The binder covers a surface of a Shewanella CBS domain-containing protein made up of an exposed strand edge, a neighbouring helix and nearby loops. Nonpolar side chains line much of this site, with charged residues around them.

Target sequence: MEIRVSEIMSTRVVTIDMDDRLTIVKEIFDSAPFHHLLVVENDSLQGVLSERDYLRTLSPHIGSIGETERDSDTLHRRAHQVMSRDPITIAPEADIKTAGQLMLAHDIGCLPVMTFSKIVGIITWKDLLRAFCHDELVPQQE

Starting design, a 63-residue minibinder: MRRWRTKLTDKNIIAFVDPSDEDAMVLFRAKGELHYVPIKEIKGNKATVEVDGEEYEIELEEL

Structure prediction before any mutation:
Amino acid sequence: MEIRVSEIMSTRVVTIDMDDRLTIVKEIFDSAPFHHLLVVENDSLQGVLSERDYLRTLSPHIGSIGETERDSDTLHRRAHQVMSRDPITIAPEADIKTAGQLMLAHDIGCLPVMTFSKIVGIITWKDLLRAFCHDELVPQQE
Amino acid sequence: MRRWRTKLTDKNIIAFVDPSDEDAMVLFRAKGELHYVPIKEIKGNKATVEVDGEEYEIELEEL
């Protein structure tokens, strides 16, 4: 029996605008359990901004001392300057095996779930793992 | 499924999550800090939330 994306996806989708600054991205990642944000323009999906993408934008020589001015410059960058464009998406009626295959094929951990052009959810590798750990998708071992 | 965005009548609200029957959440700024908190009640386009023992009423904008 195949489990569908809509059965395990999160409908708690956080969107930000393309022109939002990384200051708000930082606040969201610091304050809530999201690891991916969807970036929109006029409610149209434009990209995905992962916590990993955000962290890569920060200076690789980050220490707590002496980086205030560089942090300020980095945090003034806008979402569209950091996001991954042209995200791979999936339909809510697709099966989760397909979701996993897309994640592996494209080396990504997150798929926006779309009905036509409308964002209806997000599915992540953790959602797939959670379903697996509840025995809904336990792979058969030989 | 109804999707909502918080109105900017309270400048502390940045983004929101579609409420569900069980676990509607909102991303809400209070006292200078961003909080991810459950919605206690929705009446019309208004949601009630609680942060640190204080209740707030937030206007929602339907997407």

At the start, binder I14 and F16 pair through their backbones with target T15 and V13, while L27, R29, L34 and Y36 on the binder's third and fourth strands meet the target's helix and the loop after it. All structures and binding effects here are computed, and experiments would be needed to confirm them. Each variant changes the binder that is the running best at that point.

## Variant 1: R3L

R3L changes a binder loop arginine that only grazes target V120. Predicted affinity is higher, and the variant becomes the running best. Leucine rests against target T11 and V120, and binder M1 gains contact with target M9. A compact nonpolar side chain probably suits this patch better than a long charged one.

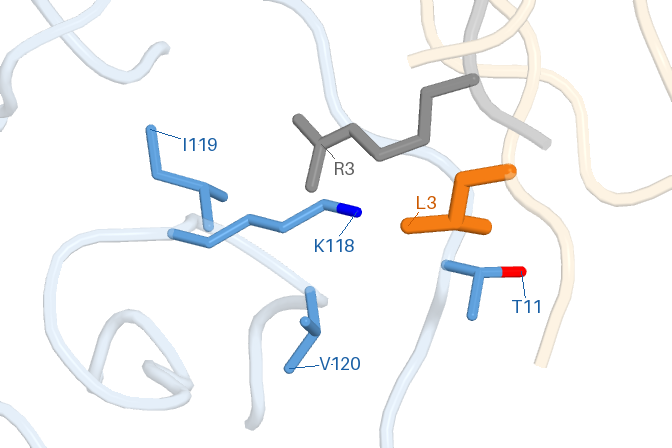
R3L beside target T11 and V120, with the old side chain gray, the new one orange and target residues blue. Here and below, any dashes link polar atoms that lie close in one sampled model; the description keeps to bonds found in a majority of the models.

## Variant 2: I14L/F16Y/L34R

Binder loop residue I14 and second-strand F16 hydrogen-bond to the target backbone, and the ring lies against target V13, T15 and I119. Binder L34 touches target E27 and I28. With I14L/F16Y/L34R, predicted binding is far weaker, and the changes are dropped. No reliable bound arrangement emerges. Placing a charge beside target I28 may be costly, but the effects cannot be separated.

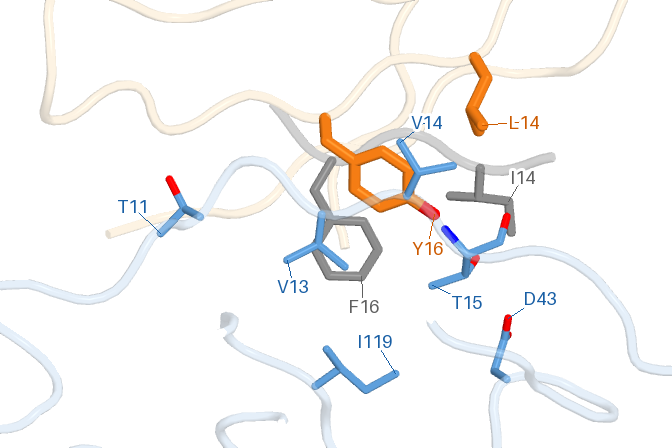
F16Y and I14L, overlaid on the earlier design's pose, near target V13, T15 and I119.

## Variant 3: D18H/R29S/L34Y

D18H/R29S/L34Y replaces binder strand residues that respectively hydrogen-bond to target T11, form a salt bridge with target E27, and touch target E27 and I28. Predicted affinity is much lower, so the running best stands. The binder cannot be placed with confidence; lost polar pairings or the bulkier tyrosine could be responsible.

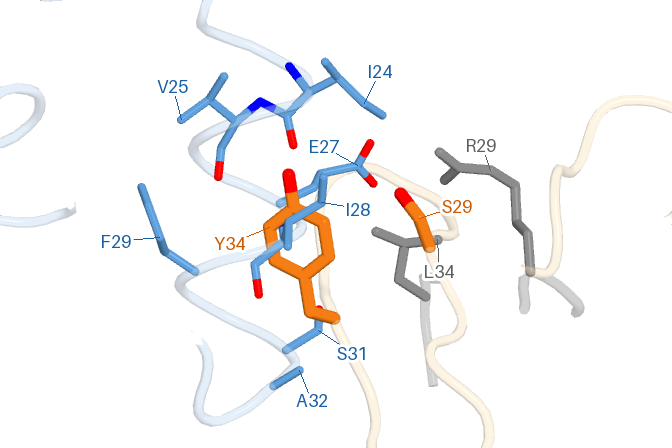
L34Y and R29S, overlaid on the earlier design's pose, near target E27, I28 and S31.

## Variant 4: I13L

Binder loop residue I13 sits against I24 and I28 of the target helix. I13L gives weaker predicted binding and is not kept. Leucine reaches the same residues, while binder L27 gains contact with target I28 and binder N12 loses contact with target D17. The different branching may shift the loop unfavorably.

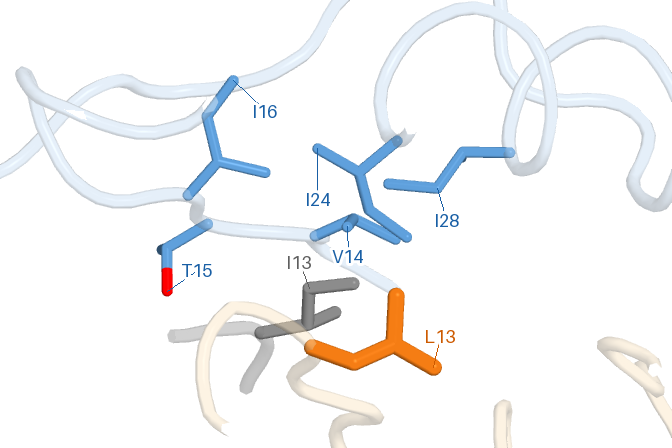
I13L beside target I16, I24 and I28.

## Variant 5: I14N/F16M

I14N/F16M changes the binder residues paired with the backbone of target T15 and V13, removing the ring that covers target V13, T15 and I119. Predicted affinity is essentially unchanged, and the running best stays. The backbone bonds persist, and methionine touches target V13, I119 and V120 but not T15. The changes could each be neutral or could offset one another.

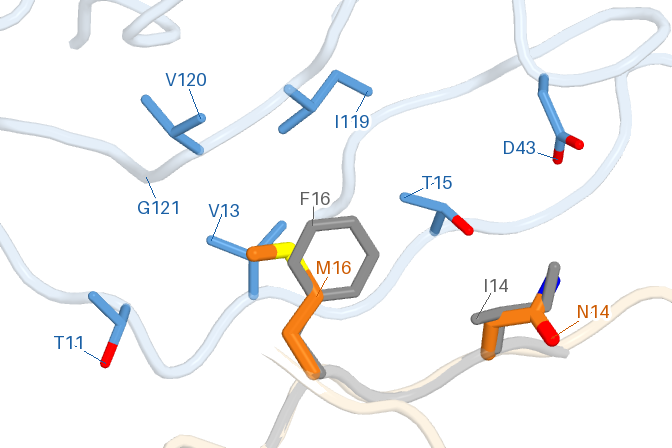
I14N/F16M beside target V13, T15, I119 and V120.

## Variant 6: I14N/A15V

In the binder loop, I14 bonds to the backbone of target T15, and A15 skims target V13 and V14. Predicted binding is stronger with I14N/A15V, and both changes are carried forward. Asparagine adds a hydrogen bond to target T15, and valine settles against target V14. Binder I13 and L27 also gain contact with target I16 and I28, respectively. Polar bonding and fuller packing may both help.

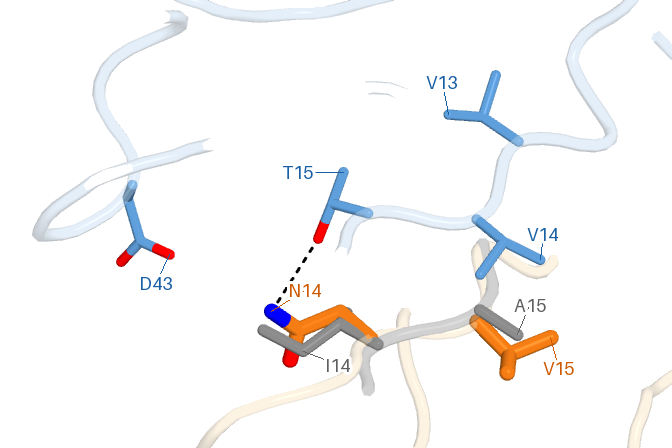
I14N/A15V beside target V13, V14 and T15.

## Variant 7: F16M

F16M alone replaces the binder ring lying on target V13, T15 and I119. Predicted affinity is far lower, and phenylalanine stays. Methionine again trades target T15 for V120, while binder N12 gains a hydrogen bond to target D17. A flexible chain probably covers this surface less well than a flat ring, a cost that I14N may have masked in variant 5.

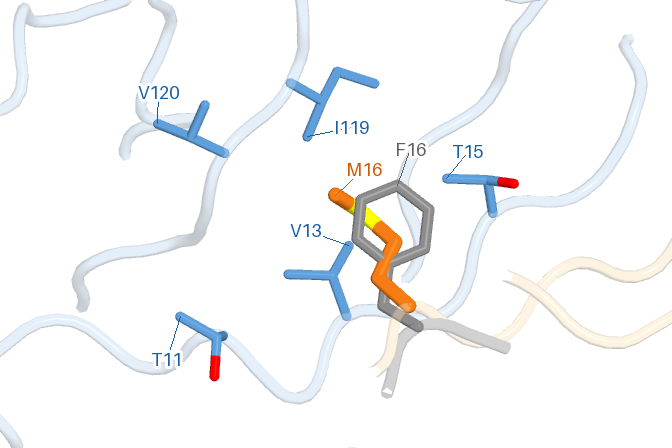
F16M beside target V13, T15, I119 and V120.

## Variant 8: I13A/N14I/V15G

This variant alters a binder loop stretch in which I13 touches target I16 and I24, N14 hydrogen-bonds to target T15, and V15 meets target V14. The result is much weaker predicted binding, and the changes are discarded. No dependable pose is obtained. Smaller side chains at 13 and 15 offer less nonpolar surface, and glycine may loosen the loop.

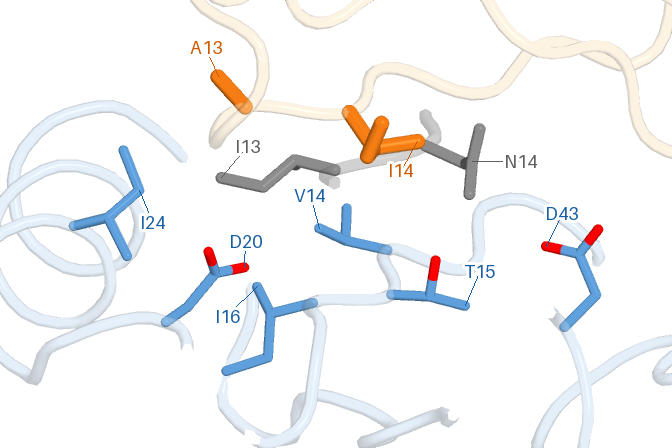
I13A and N14I near target T15, I16 and I24.

## Variant 9: L8R/E22P/D52K

All three changes fall in binder loops: L8 brushes target I24, while E22 and D52 have no lasting target contact. Predicted affinity is higher, making this the running best. Binder R8 forms salt bridges with target D17 and D20, whereas P22 and K52 remain without steady partners. Binder I13 loses contact with target I16 and I24, and binder N14 loses its added bond to target T15. Charge pairing plausibly outweighs these losses, although L8R is not tested alone.

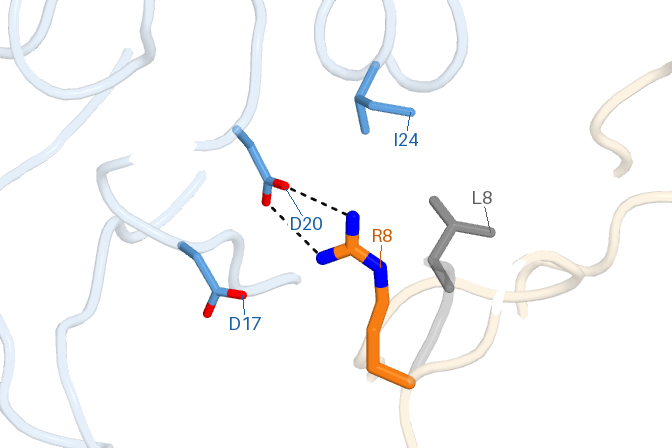
L8R near target D17, D20 and I24, with the old binder overlaid on the new pose.

## Variant 10: F16M

In the updated running best, binder F16 still covers target V13, T15 and I119. Here F16M yields weaker predicted binding and is set aside. The backbone bond survives, but contact again moves from target T15 to V120, supporting a preference for the ring.

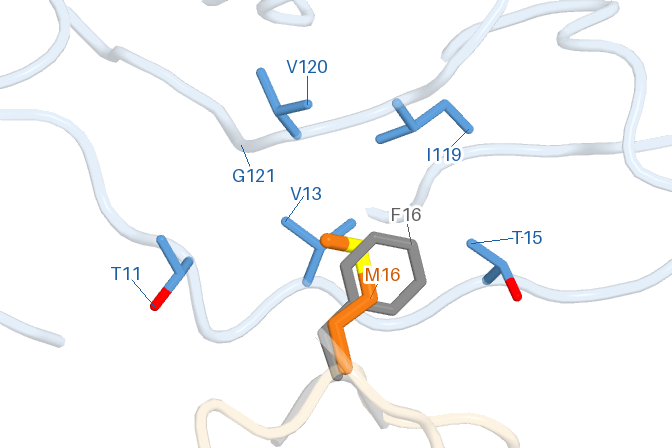
F16M among target V13, T15, I119 and V120.

## Variant 11: I13L

I13L changes a binder loop residue that now rests only on target I28. Predicted affinity is lower, so isoleucine remains. Leucine touches both I24 and I28 of the target, and the contacts therefore do not explain the decline.

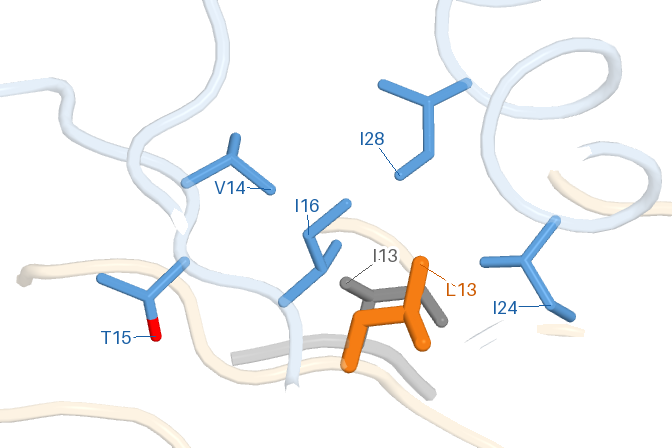
I13L near target I24 and I28.

## Variant 12: M25Q/Y36L

Binder M25, on the third strand, scarcely reaches target R12, while binder Y36 lies across target A32, P33 and F34. M25Q/Y36L has weaker predicted binding and is not retained. Glutamine hydrogen-bonds to target R12, and leucine keeps the tyrosine's partners. Despite gains elsewhere, target R12 loses its salt bridge with binder D21 and its backbone hydrogen bond with binder D23. That disruption or the smaller side chain at 36 may account for the result.

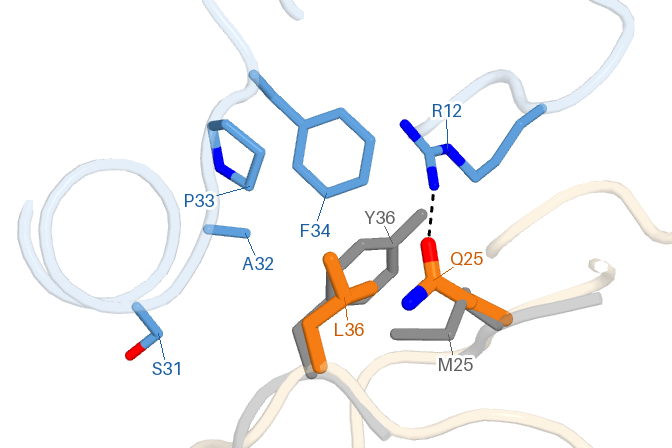
M25Q/Y36L beside target R12, A32, P33 and F34.

## Variant 13: V15N

Binder V15 now makes only glancing contact with target V13 and V14. With V15N, predicted affinity is lower, and valine is kept. Asparagine touches them just as lightly, but binder R8 loses its salt bridges to target D17 and D20, as binder N12 engages D20. The cost may thus arise from rearrangement elsewhere in the loop.

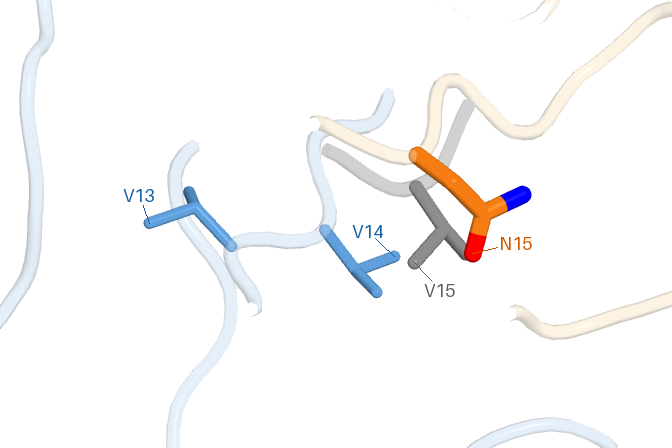
V15N beside target V13 and V14.

## Variant 14: V15E/D21Y

V15E/D21Y replaces the binder valine near target V13 and V14 and the loop aspartate paired with target R12. Predicted binding is far weaker, and neither change is kept. Glutamate contacts target V14, tyrosine finds no steady partner, and binder F16 and L27 lose contact with target T15 and V14, respectively. Both the missing salt bridge and a charge against nonpolar surface could contribute.

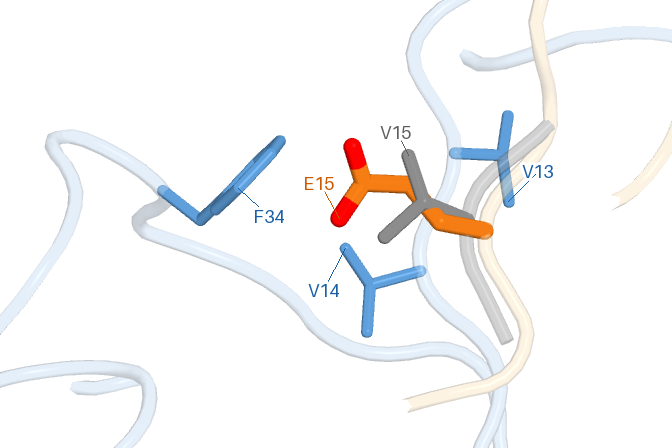
V15E near target V13, V14 and F34.

## Variant 15: F16V

F16V puts a short, branched side chain in place of the binder ring spanning target V13, T15 and I119. Predicted affinity is much lower, leaving the running best unchanged. Valine keeps the backbone bond and packing at target V13 but appears too short to reach T15 and I119.

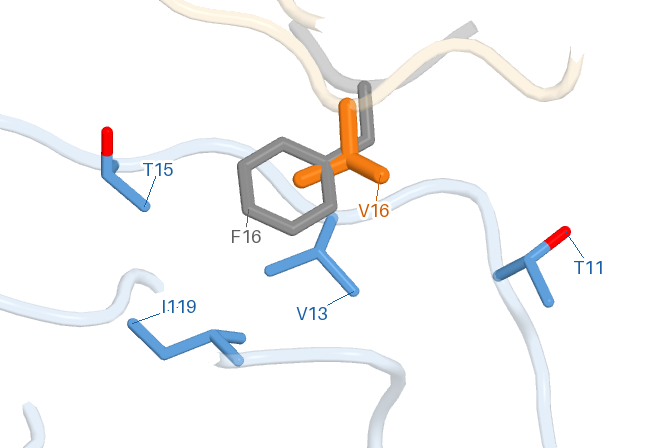
F16V beside target V13, T15 and I119.

## Variant 16: R29V/Y36K

Binder R29 pairs with target E27, and binder Y36 covers target A32, P33 and F34. For R29V/Y36K, predicted binding is far weaker, and the changes are dropped. The modelled complex is too uncertain to assign contacts. Removing a salt bridge and an aromatic surface together probably undermines this side of the interface.

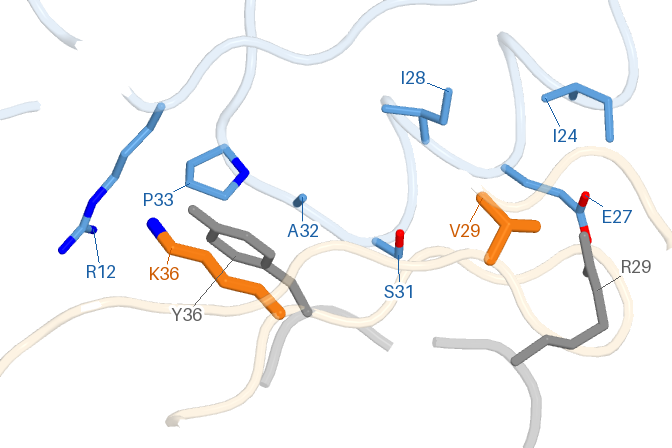
R29V/Y36K, overlaid on the earlier design's pose, near target E27, A32 and P33.

## Final design and target preferences

The best design overall carries R3L/L8R/I14N/A15V/E22P/D52K, from variants 1, 6 and 9. Its predicted affinity is far higher than that of the start, and its interface is modelled with confidence.

Final sequence: MRLWRTKRTDKNINVFVDPSDPDAMVLFRAKGELHYVPIKEIKGNKATVEVKGEEYEIELEEL

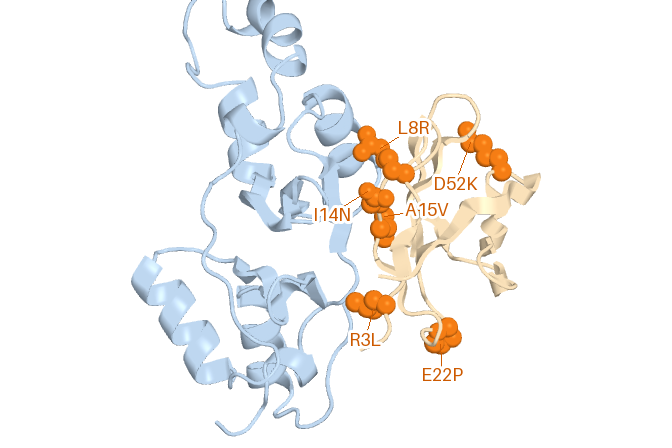
The final complex, with the target pale blue, the binder pale orange and side chains that differ from the start as orange spheres.

The predictions favor a binder that pairs its backbone at positions 14 and 16 with target T15 and V13, and lays phenylalanine 16 across target V13, T15 and I119. Nearby, they favor leucine at 3 against target T11 and V120, isoleucine at 13 against the target helix, and asparagine 14 together with valine 15.

Around this core, the favored design matches charges: binder R5 with target D43, R8 with target D17 and D20, D21 with target R12, and R29 with target E27. Nonpolar L27 and L34 and aromatic Y36 of the binder cover the target helix and following loop. Support for these positions is less direct, resting on modelled contacts or combined changes.

The predictions disfavor methionine or valine at binder position 16, leucine at 13 and asparagine at 15, as well as combinations that remove the charges at 21 or 29 or put charge at 15, 34 or 36.